Client: The target is a transcriptional regulator from Methylococcales, possibly one domain of it, and the binder is a 75-residue minibinder.

Target sequence: METLIPVSNDILDHYTKLCESVPLYPLHSEQDYDKAVVILNYLLDAGGANENHPLARLVDALGVFIGEYETHHEYLQ

Starting binder, the first reference: MRKFSKEEIERIAEEAIRIYEEKGDKGGYREAKKFVRRIIGNNLEAARLLLEVAKELKNDRLIFMAKSIVKELEN

The two are predicted to dock like this:
Amino acid sequence: METLIPVSNDILDHYTKLCESVPLYPLHSEQDYDKAVVILNYLLDAGGANENHPLARLVDALGVFIGEYETHHEYLQ
Amino acid sequence: MRKFSKEEIERIAEEAIRIYEEKGDKGGYREAKKFVRRIIGNNLEAARLLLEVAKELKNDRLIFMAKSIVKELEN
């Protein structure tokens, strides 16, 4: 019964469904980046800028991937 | 590194909001952030003041942008 890496089907299912709407993973192109920013704006408009809103942590997480793209692609310097 | 007055930061915030409104959902964040970074450069205290101003204005998109800039400059 021993597994080296525990896997939860609930986690996989929820992550897969979330990623249909929110690109919660590394961004690899300018097109991916632009799409991620559009989704960010929707989440912010839905209340995600408020630290107490349920979407706030999702906004923060998406922001990490957006920021990583910006840093590694140097177009904001 | 020059100091920014709160009045100067308020003007920067207002222009960033105008850029957001002009460029829309796809280009607004990128162009507004470029504008702000060009003016304040690596000035962490200006970025923190911008966050304060964005919160006073209750502008959600600017709040997020300012937080992002602060995090970039703290690292």
């Amino acid at each position: 019964m021993e597994t080296l890496i525990p896997v939860s089907n609930d986690i996989l299912d929820h992550y897969t469904k979330l990623c249909e709407s929110v690109p919660l993973y590394p961004l690899h192109s300018e097109q991916d980046y632009d799409k991620a920013v559009v989704i960010l704006n929707y989440l912010l408009d839905a209340g995600g800028a408020n630290e107490n809103h349920p979407l706030a942590r999702l906004v923060d997480a998406l922001g990490v991937f957006i920021g990583e793209y910006e840093t590694h692609h140097e177009y904001l310097q | 590194m020059r100091k920014f007055s709160k009045e100067e930061i308020e003007r920067i915030a207002e222009e960033a909001i105008r850029i957001y409104e002009e460029k829309g959902d796809k280009g607004g964040y990128r162009e507004a952030k470029k504008f702000v970074r060009r003016i304040i450069g690596n000035n962490l205290e200006a970025a923190r003041l911008l966050l304060e101003v964005a919160k006073e204005l209750k502008n959600d998109r600017l709040i997020f942008m300012a937080k992002s800039i602060v995090k970039e400059l703290e690292n």

Consultant: Every effect on binding here is a computed judgement, drawn from how a structure prediction model scored the modelled interface; nothing, structures included, was measured.

Client: Trial 1 is Glu21→Asp, on the binder's helix 1. Does it undermine what the reference already does well against the target?

Consultant: No, it is predicted to build on it, and it becomes the new reference. The contacts don't explain why: neither the old Glu nor the new Asp steadily touches the target. Both are acidic, and Asp is simply one carbon shorter.

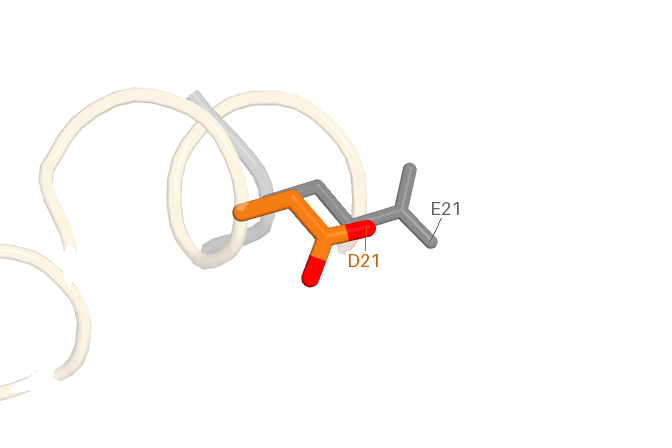
Glu21→Asp, with the old side chain in gray and the new one in orange; no target residue, which would be blue, is close enough to be drawn. The close-ups each come from a single predicted structure, whose polar contacts are dashed; the discussion ignores those that don't recur across predictions.

Client: Trial 2 is Asp60→Asn, at the start of helix 4. Gain, loss, or neutral with respect to binding?

Consultant: A predicted loss, so Asp60 stays. In the reference, Asp60 rests against the target's Ala49. Asn keeps that contact, adds one with the target's Leu44, and its side chain hydrogen-bonds to Leu44's backbone. On contacts alone it looks richer, so they don't account for the result.

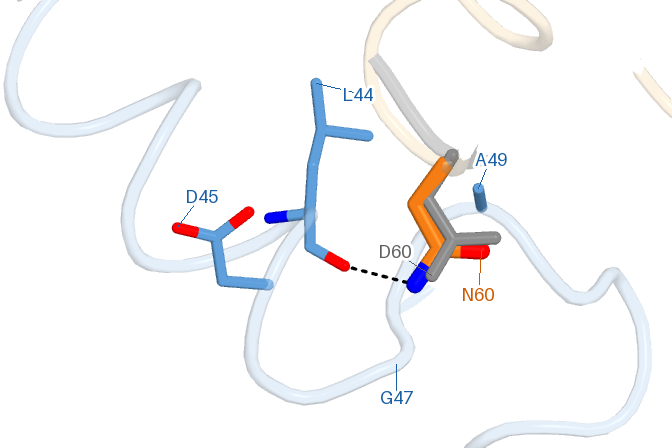
Asp60→Asn beside the target's Leu44, Asp45, Gly47 and Ala49.

Client: Trial 3 is Phe64→Trp + Met65→Val, both on helix 4. Can you tell me whether this pair improves or worsens binding to the target?

Consultant: Improves it, by prediction, and both changes are carried forward. Phe64 sits among the target's Leu40, Leu44, Val59 and Gly63. Trp keeps all four and also reaches the target's Asp60, perhaps because its ring system is larger. Residue 65 has no steady contact before or after. As the two came together, neither can be credited alone.

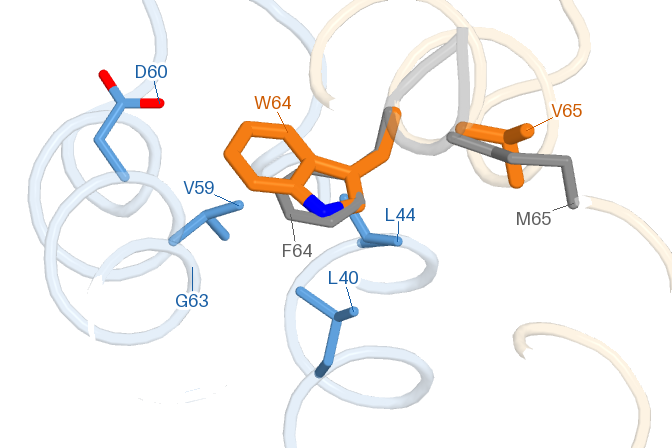
Phe64→Trp + Met65→Val, with the target's Leu40, Leu44, Val59, Asp60 and Gly63.

Client: Trial 4 is Arg30→Thr + Lys67→Glu. What's the effect on binding?

Consultant: Negative, and the predicted drop is large; the reference stands. On helix 2, Arg30 forms salt bridges with the target's Glu30 and Asp34 and lies against its Tyr33 and Tyr75. On helix 4, Lys67 pairs with the target's Glu51. The variant's binding pose is too uncertain to read new contacts from. A likely reason is charge: Thr has none, and Glu would face an acidic partner.

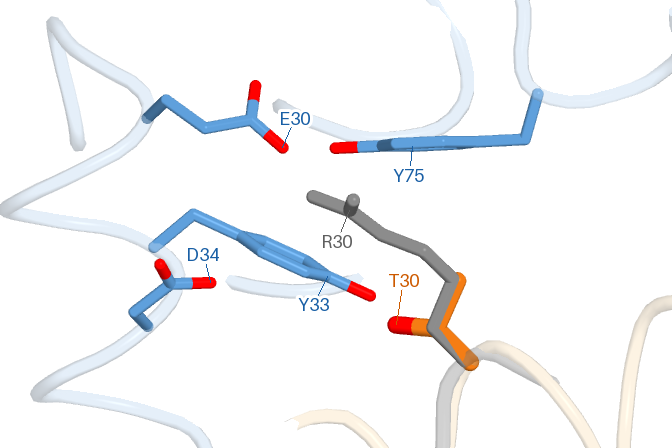
Arg30→Thr laid onto the earlier design's pose, near the target's Glu30, Tyr33, Asp34 and Tyr75.

Client: Trial 5 is Arg61→Gln, on helix 4. Rank it against the reference: which binds the target more strongly?

Consultant: The reference, by a wide predicted margin. Its Arg61 forms a salt bridge with the target's Asp45 and packs against the target's Asn41. Gln is polar but uncharged, so it cannot replace that salt bridge, which probably matters here. The model settles on no reliable placement for the variant.

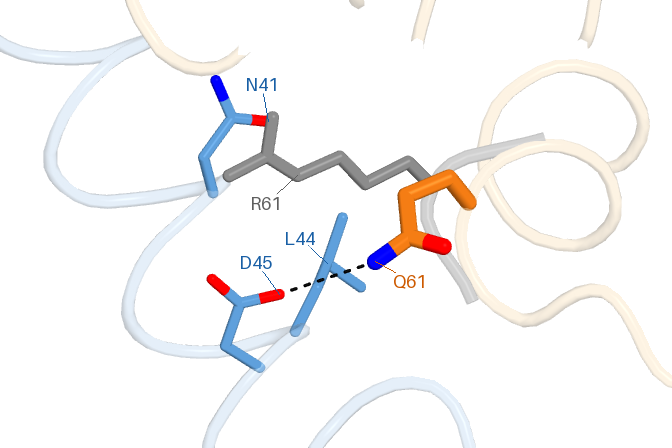
Arg61→Gln near the target's Asn41, Leu44 and Asp45.

Client: Trial 6 is Tyr29→Phe, on helix 2. Does it undermine what the reference does well?

Consultant: No, it is predicted to keep pace, though the reference stays as it was. Tyr29 lies against the target's Val37 and Leu40, and Phe makes the same two contacts. The change removes only a hydroxyl, which had no recorded bond to the target, so the aromatic ring seems to be what counts.

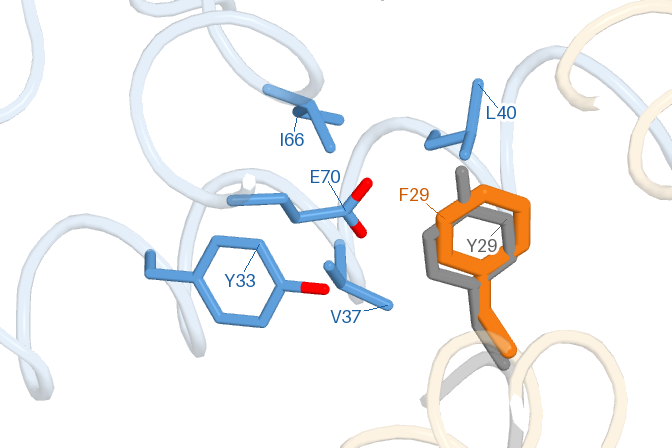
Tyr29→Phe among the target's Tyr33, Val37, Leu40, Ile66 and Glu70.

Client: Trial 7 is Tyr20→Arg + Arg30→Trp + Asp60→Asn. Gain, loss, or neutral?

Consultant: Loss, and a large one as modelled, so none of the three is kept. Tyr20, on helix 1, hydrogen-bonds to the target's Asn41 and packs on it. Arg30 has its acidic partners, Glu30 and Asp34 of the target, and Asp60 touches the target's Ala49. The variant's pose can't be trusted in detail. Trp at 30 is large but uncharged, which may contribute; the trial can't divide the blame.

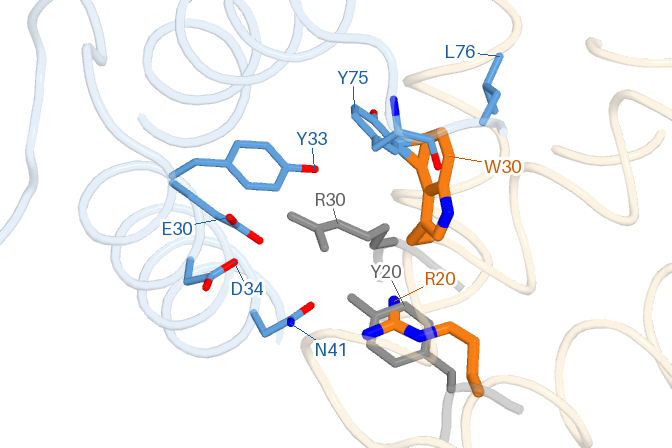
Tyr20→Arg and Arg30→Trp, with the target's Glu30, Tyr33, Asp34, Asn41, Tyr75 and Leu76.

Client: Trial 8 is Asp25→Glu + Arg61→Gln + Lys67→Asn. Does the set improve or worsen binding?

Consultant: Worsens it, severely, according to the predictions. The reference keeps Asp25, a loop residue whose backbone hydrogen-bonds to the target's Asn41, along with the salt bridges from Arg61 to the target's Asp45 and from Lys67 to its Glu51. Two positive charges disappear at once, a plausible cause, and Arg61→Gln was already harmful alone. The separate effects of the other two remain unknown.

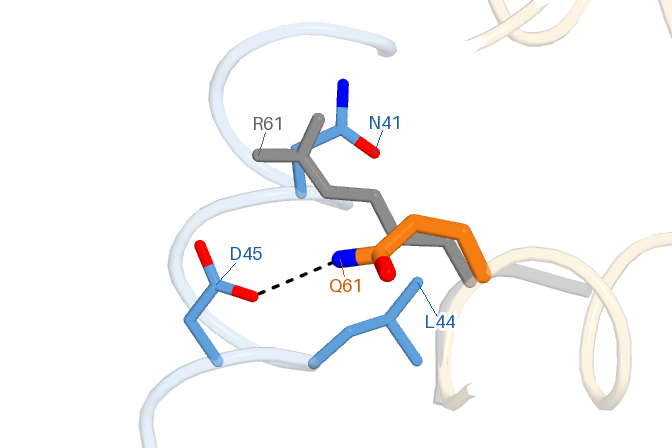
Arg61→Gln, from the triple change, near the target's Asn41, Leu44 and Asp45.

Client: Trial 9 returns to Asp60→Asn, now with Trp64 and Val65 in the reference. What's its effect?

Consultant: Neutral, as predicted, and Asp60 remains. Asn again touches the target's Leu44 and Ala49 and hydrogen-bonds to Leu44's backbone. Those are the contacts seen in trial 2, where the same change scored worse, so its value seems to depend on the surrounding design.

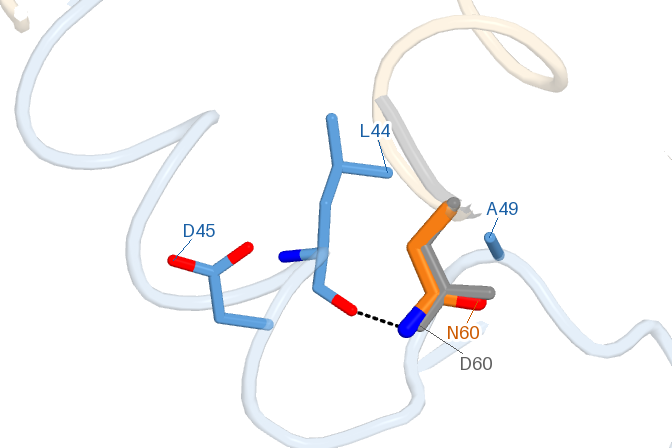
Asp60→Asn near the target's Leu44, Asp45 and Ala49.

Client: Trial 10 is Arg30→Leu alone. Which binds the target more strongly, variant or reference?

Consultant: The reference is expected to bind more strongly. Leu keeps only the contact with the target's Tyr75, losing Tyr33 and both salt bridges. Elsewhere, the binder's Lys26 picks up a salt bridge with the target's Asp34, and its Lys33 packs on the target's Leu76, yet neither makes up the difference. Leu cannot pair with acids, the probable weakness.

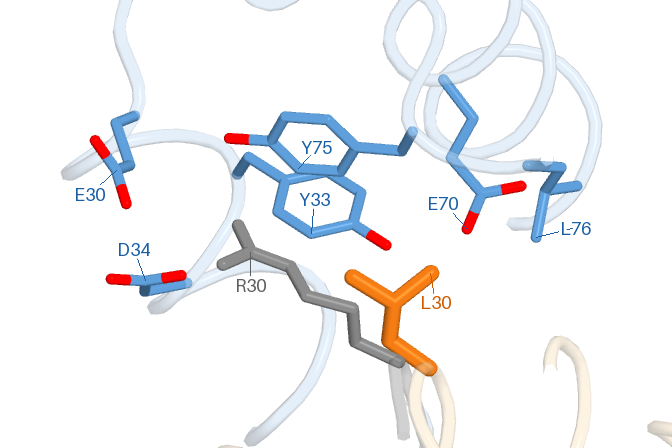
Arg30→Leu near the target's Glu30, Tyr33, Asp34, Glu70, Tyr75 and Leu76.

Client: Trial 11 is Lys33→Asn + Ile63→Arg. Does the pair undermine the reference's strengths?

Consultant: Yes, it undermines them badly, by prediction. On helix 2, Lys33's salt bridge with the target's Glu70 becomes a hydrogen bond from Asn. On helix 4, Ile63 swaps its contact with the target's Ala49 for an Arg salt bridge to Glu51. Tyr29 also gains a hydrogen bond to Glu70, while Tyr20 no longer packs on Asn41, nor Trp64 on Asp60. Losing the charge at 33 may hurt, but the pair can't be separated.

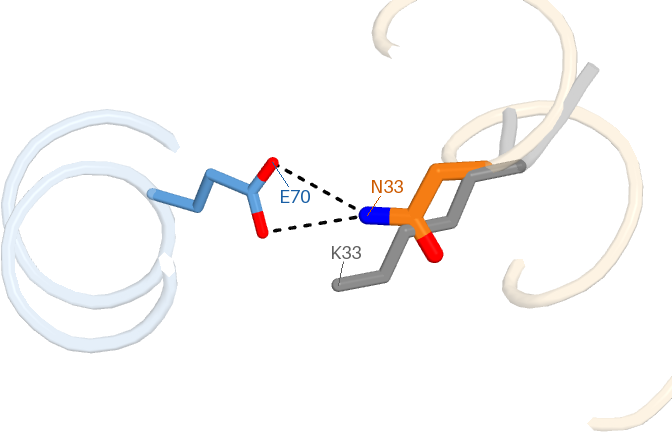
Lys33→Asn beside the target's Glu70.

Client: Trial 12 is Arg61→Tyr. Gain, loss, or neutral?

Consultant: A large predicted loss; Arg61 stays. Tyr still packs on the target's Asn41, adds Leu44 and hydrogen-bonds to Asp45. What it lacks is a positive charge for Asp45, which fits the failure of Gln here too. The binder's Tyr20 also stops packing on Asn41.

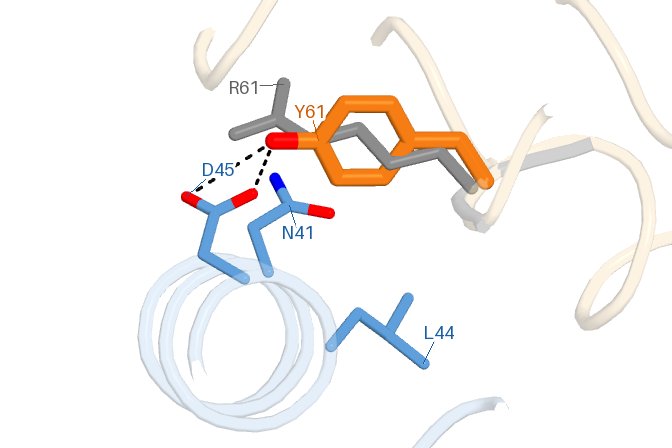
Arg61→Tyr near the target's Asn41, Leu44 and Asp45.

Client: Trial 13 is Asp60→Tyr. Does it improve or worsen binding?

Consultant: Worsens it, and by a lot in the predictions, so Asp60 is retained. Asp60 makes a modest contact with the target's Ala49. Tyr is much bulkier and may not fit there, but the variant's pose is too unsure to confirm that.

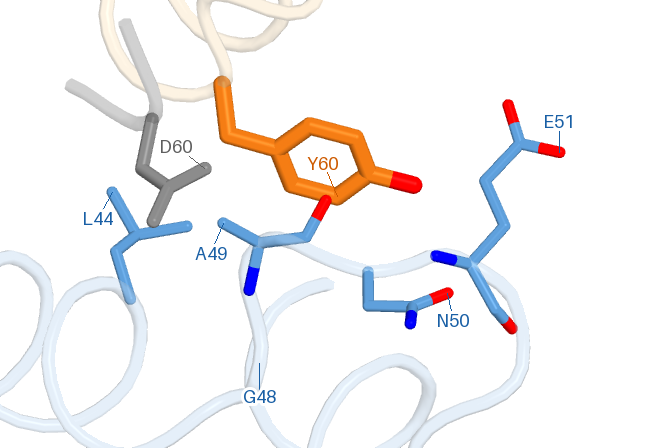
Asp60→Tyr near the target's Leu44, Gly48, Ala49, Asn50 and Glu51.

Client: Trial 14 is Lys58→Gly + Ile63→Thr + Trp64→Phe. What's the effect?

Consultant: Positive, as modelled, and all three changes enter the reference. Loop residue 58 has no steady contact either way. Thr63 gives up Ile's contact with the target's Ala49. Phe64 keeps the target's Leu40, Leu44, Val59 and Gly63, and drops only Asp60. The contacts shrink, so they don't explain the gain, and no single change can claim it.

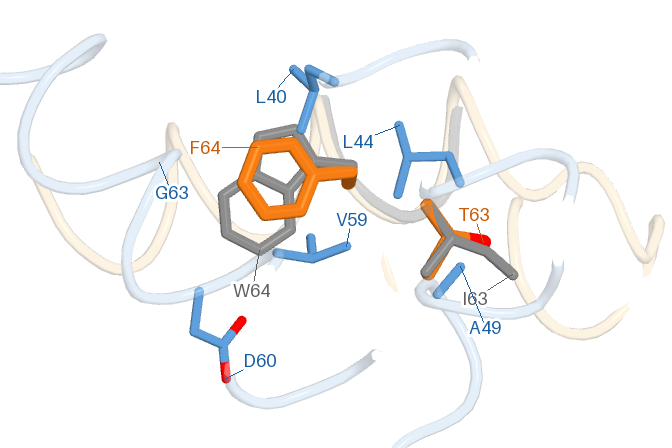
Ile63→Thr and Trp64→Phe, with the target's Leu40, Leu44, Ala49, Val59, Asp60 and Gly63.

Client: Trial 15 is Lys55→Arg + Arg61→Asn. Which ranks as the stronger binder?

Consultant: The reference, far ahead in the predictions. Lys55, on helix 3, forms a salt bridge with the target's Glu51, and Arg could in principle do likewise. Asn at 61 is short and uncharged, so it can't replace the salt bridge to Asp45. That makes it the likelier culprit, though the two weren't tested apart.

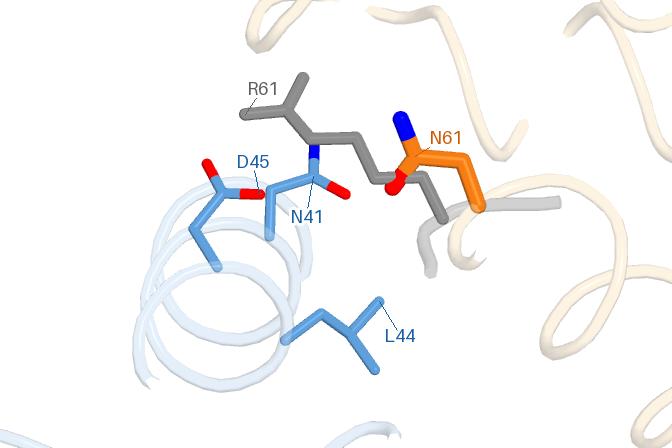
Arg61→Asn near the target's Asn41, Leu44 and Asp45.

Client: Trial 16 is Arg30→Glu + Glu72→Asp. Does it undermine the reference?

Consultant: Yes, heavily, by prediction. In this reference Arg30 pairs with the target's Glu30 and packs on its Tyr33. Glu would put a negative charge near that acid, a probable source of repulsion. Glu72, on helix 4, already sits near the like-charged Glu70 of the target, and Asp keeps the same charge. Its own effect can't be isolated.

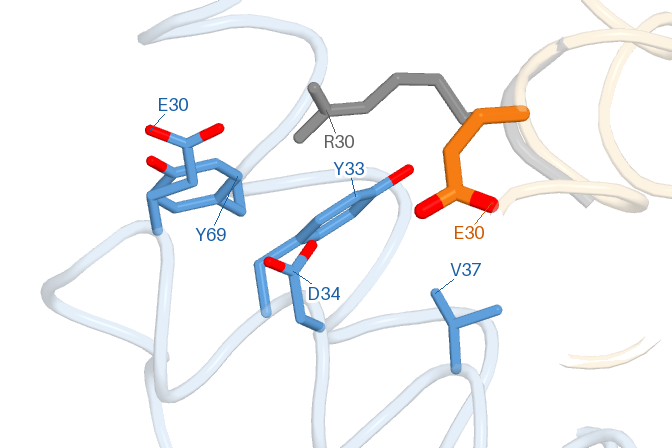
Arg30→Glu near the target's Glu30, Tyr33, Asp34, Val37 and Tyr69.

Client: Trial 17 is Glu14→Arg + Asp60→Asn. Gain, loss, or neutral?

Consultant: Neutral in the predictions, so neither change is adopted. Residue 14, on helix 1, has no steady contact as Glu or Arg. Asn60 touches the target's Leu44 and Ala49, this time without the hydrogen bond, and the binder's Thr63 now reaches Ala49. These small additions bring no predicted benefit.

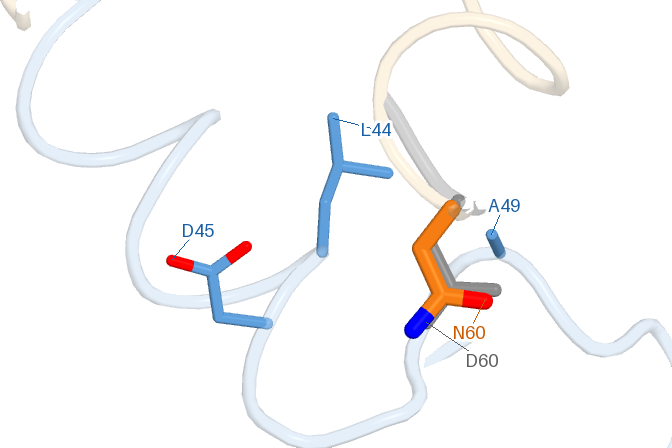
Asp60→Asn near the target's Leu44, Asp45 and Ala49.

Client: Trial 18 is Asp60→Asn + Ser68→Val. Does this pair improve or worsen binding?

Consultant: Improves it, by prediction, and both changes are carried forward. Asn60 hydrogen-bonds to the backbone of the target's Leu44 and still touches Ala49, which Thr63 now meets too. The binder's Lys67 gains a salt bridge with the target's Asp60 but loses a hydrogen bond to Ala49's backbone, and Phe64 leaves Gly63. Val68 has no steady contact, so its part is unclear, and the gain belongs to the pair.

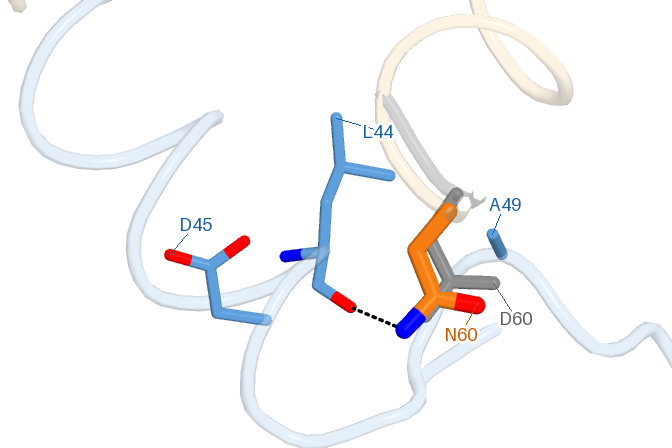
Asp60→Asn near the target's Leu44, Asp45 and Ala49.

Client: Which design is best overall?

Consultant: The trial 18 variant, predicted to bind far more strongly than the starting design.

Best design: MRKFSKEEIERIAEEAIRIYDEKGDKGGYREAKKFVRRIIGNNLEAARLLLEVAKELGNNRLTFVAKVIVKELEN

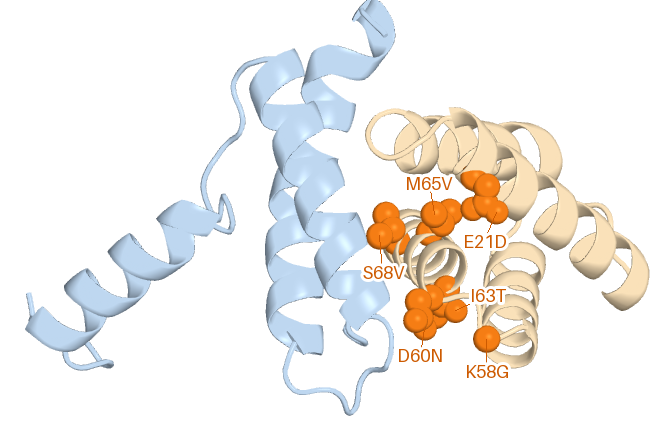
The whole final complex, target in pale blue and binder in pale orange, with the side chains that differ from the start as orange spheres.

Client: So what does this target want from a binder?

Consultant: The predictions favor positive charge facing its acidic residues, around a greasy center. Arg61, opposite the target's Asp45, is the clearest case: Gln and Tyr each fail badly alone, and Asn fails in a pair. Arg30, opposite Glu30, comes next: Leu alone is worse, and Thr, Trp and Glu all sit in failed combinations. Keeping Lys at 33, 55 and 67 looks sensible, for Glu70, Glu51 and Asp60 of the target, but those positions were changed only alongside others.

The center wants aromatic rings. Position 29 accepts Tyr or Phe against the target's Val37 and Leu40. Position 64 has either Phe or Trp in the improved designs, against Leu40, Leu44 and Val59. Position 60 wants something small and polar: Asp and Asn both serve, with Asn's value varying by background, while Tyr is strongly disfavored. Tyr20 and the loop at Asp25 both meet the target's Asn41 and are best left alone, though neither was tested singly.

Avoid removing or reversing the charge at 30, removing it at 61, or putting bulk at 60. And don't judge by contacts alone: Glu21→Asp is predicted to help without touching the target.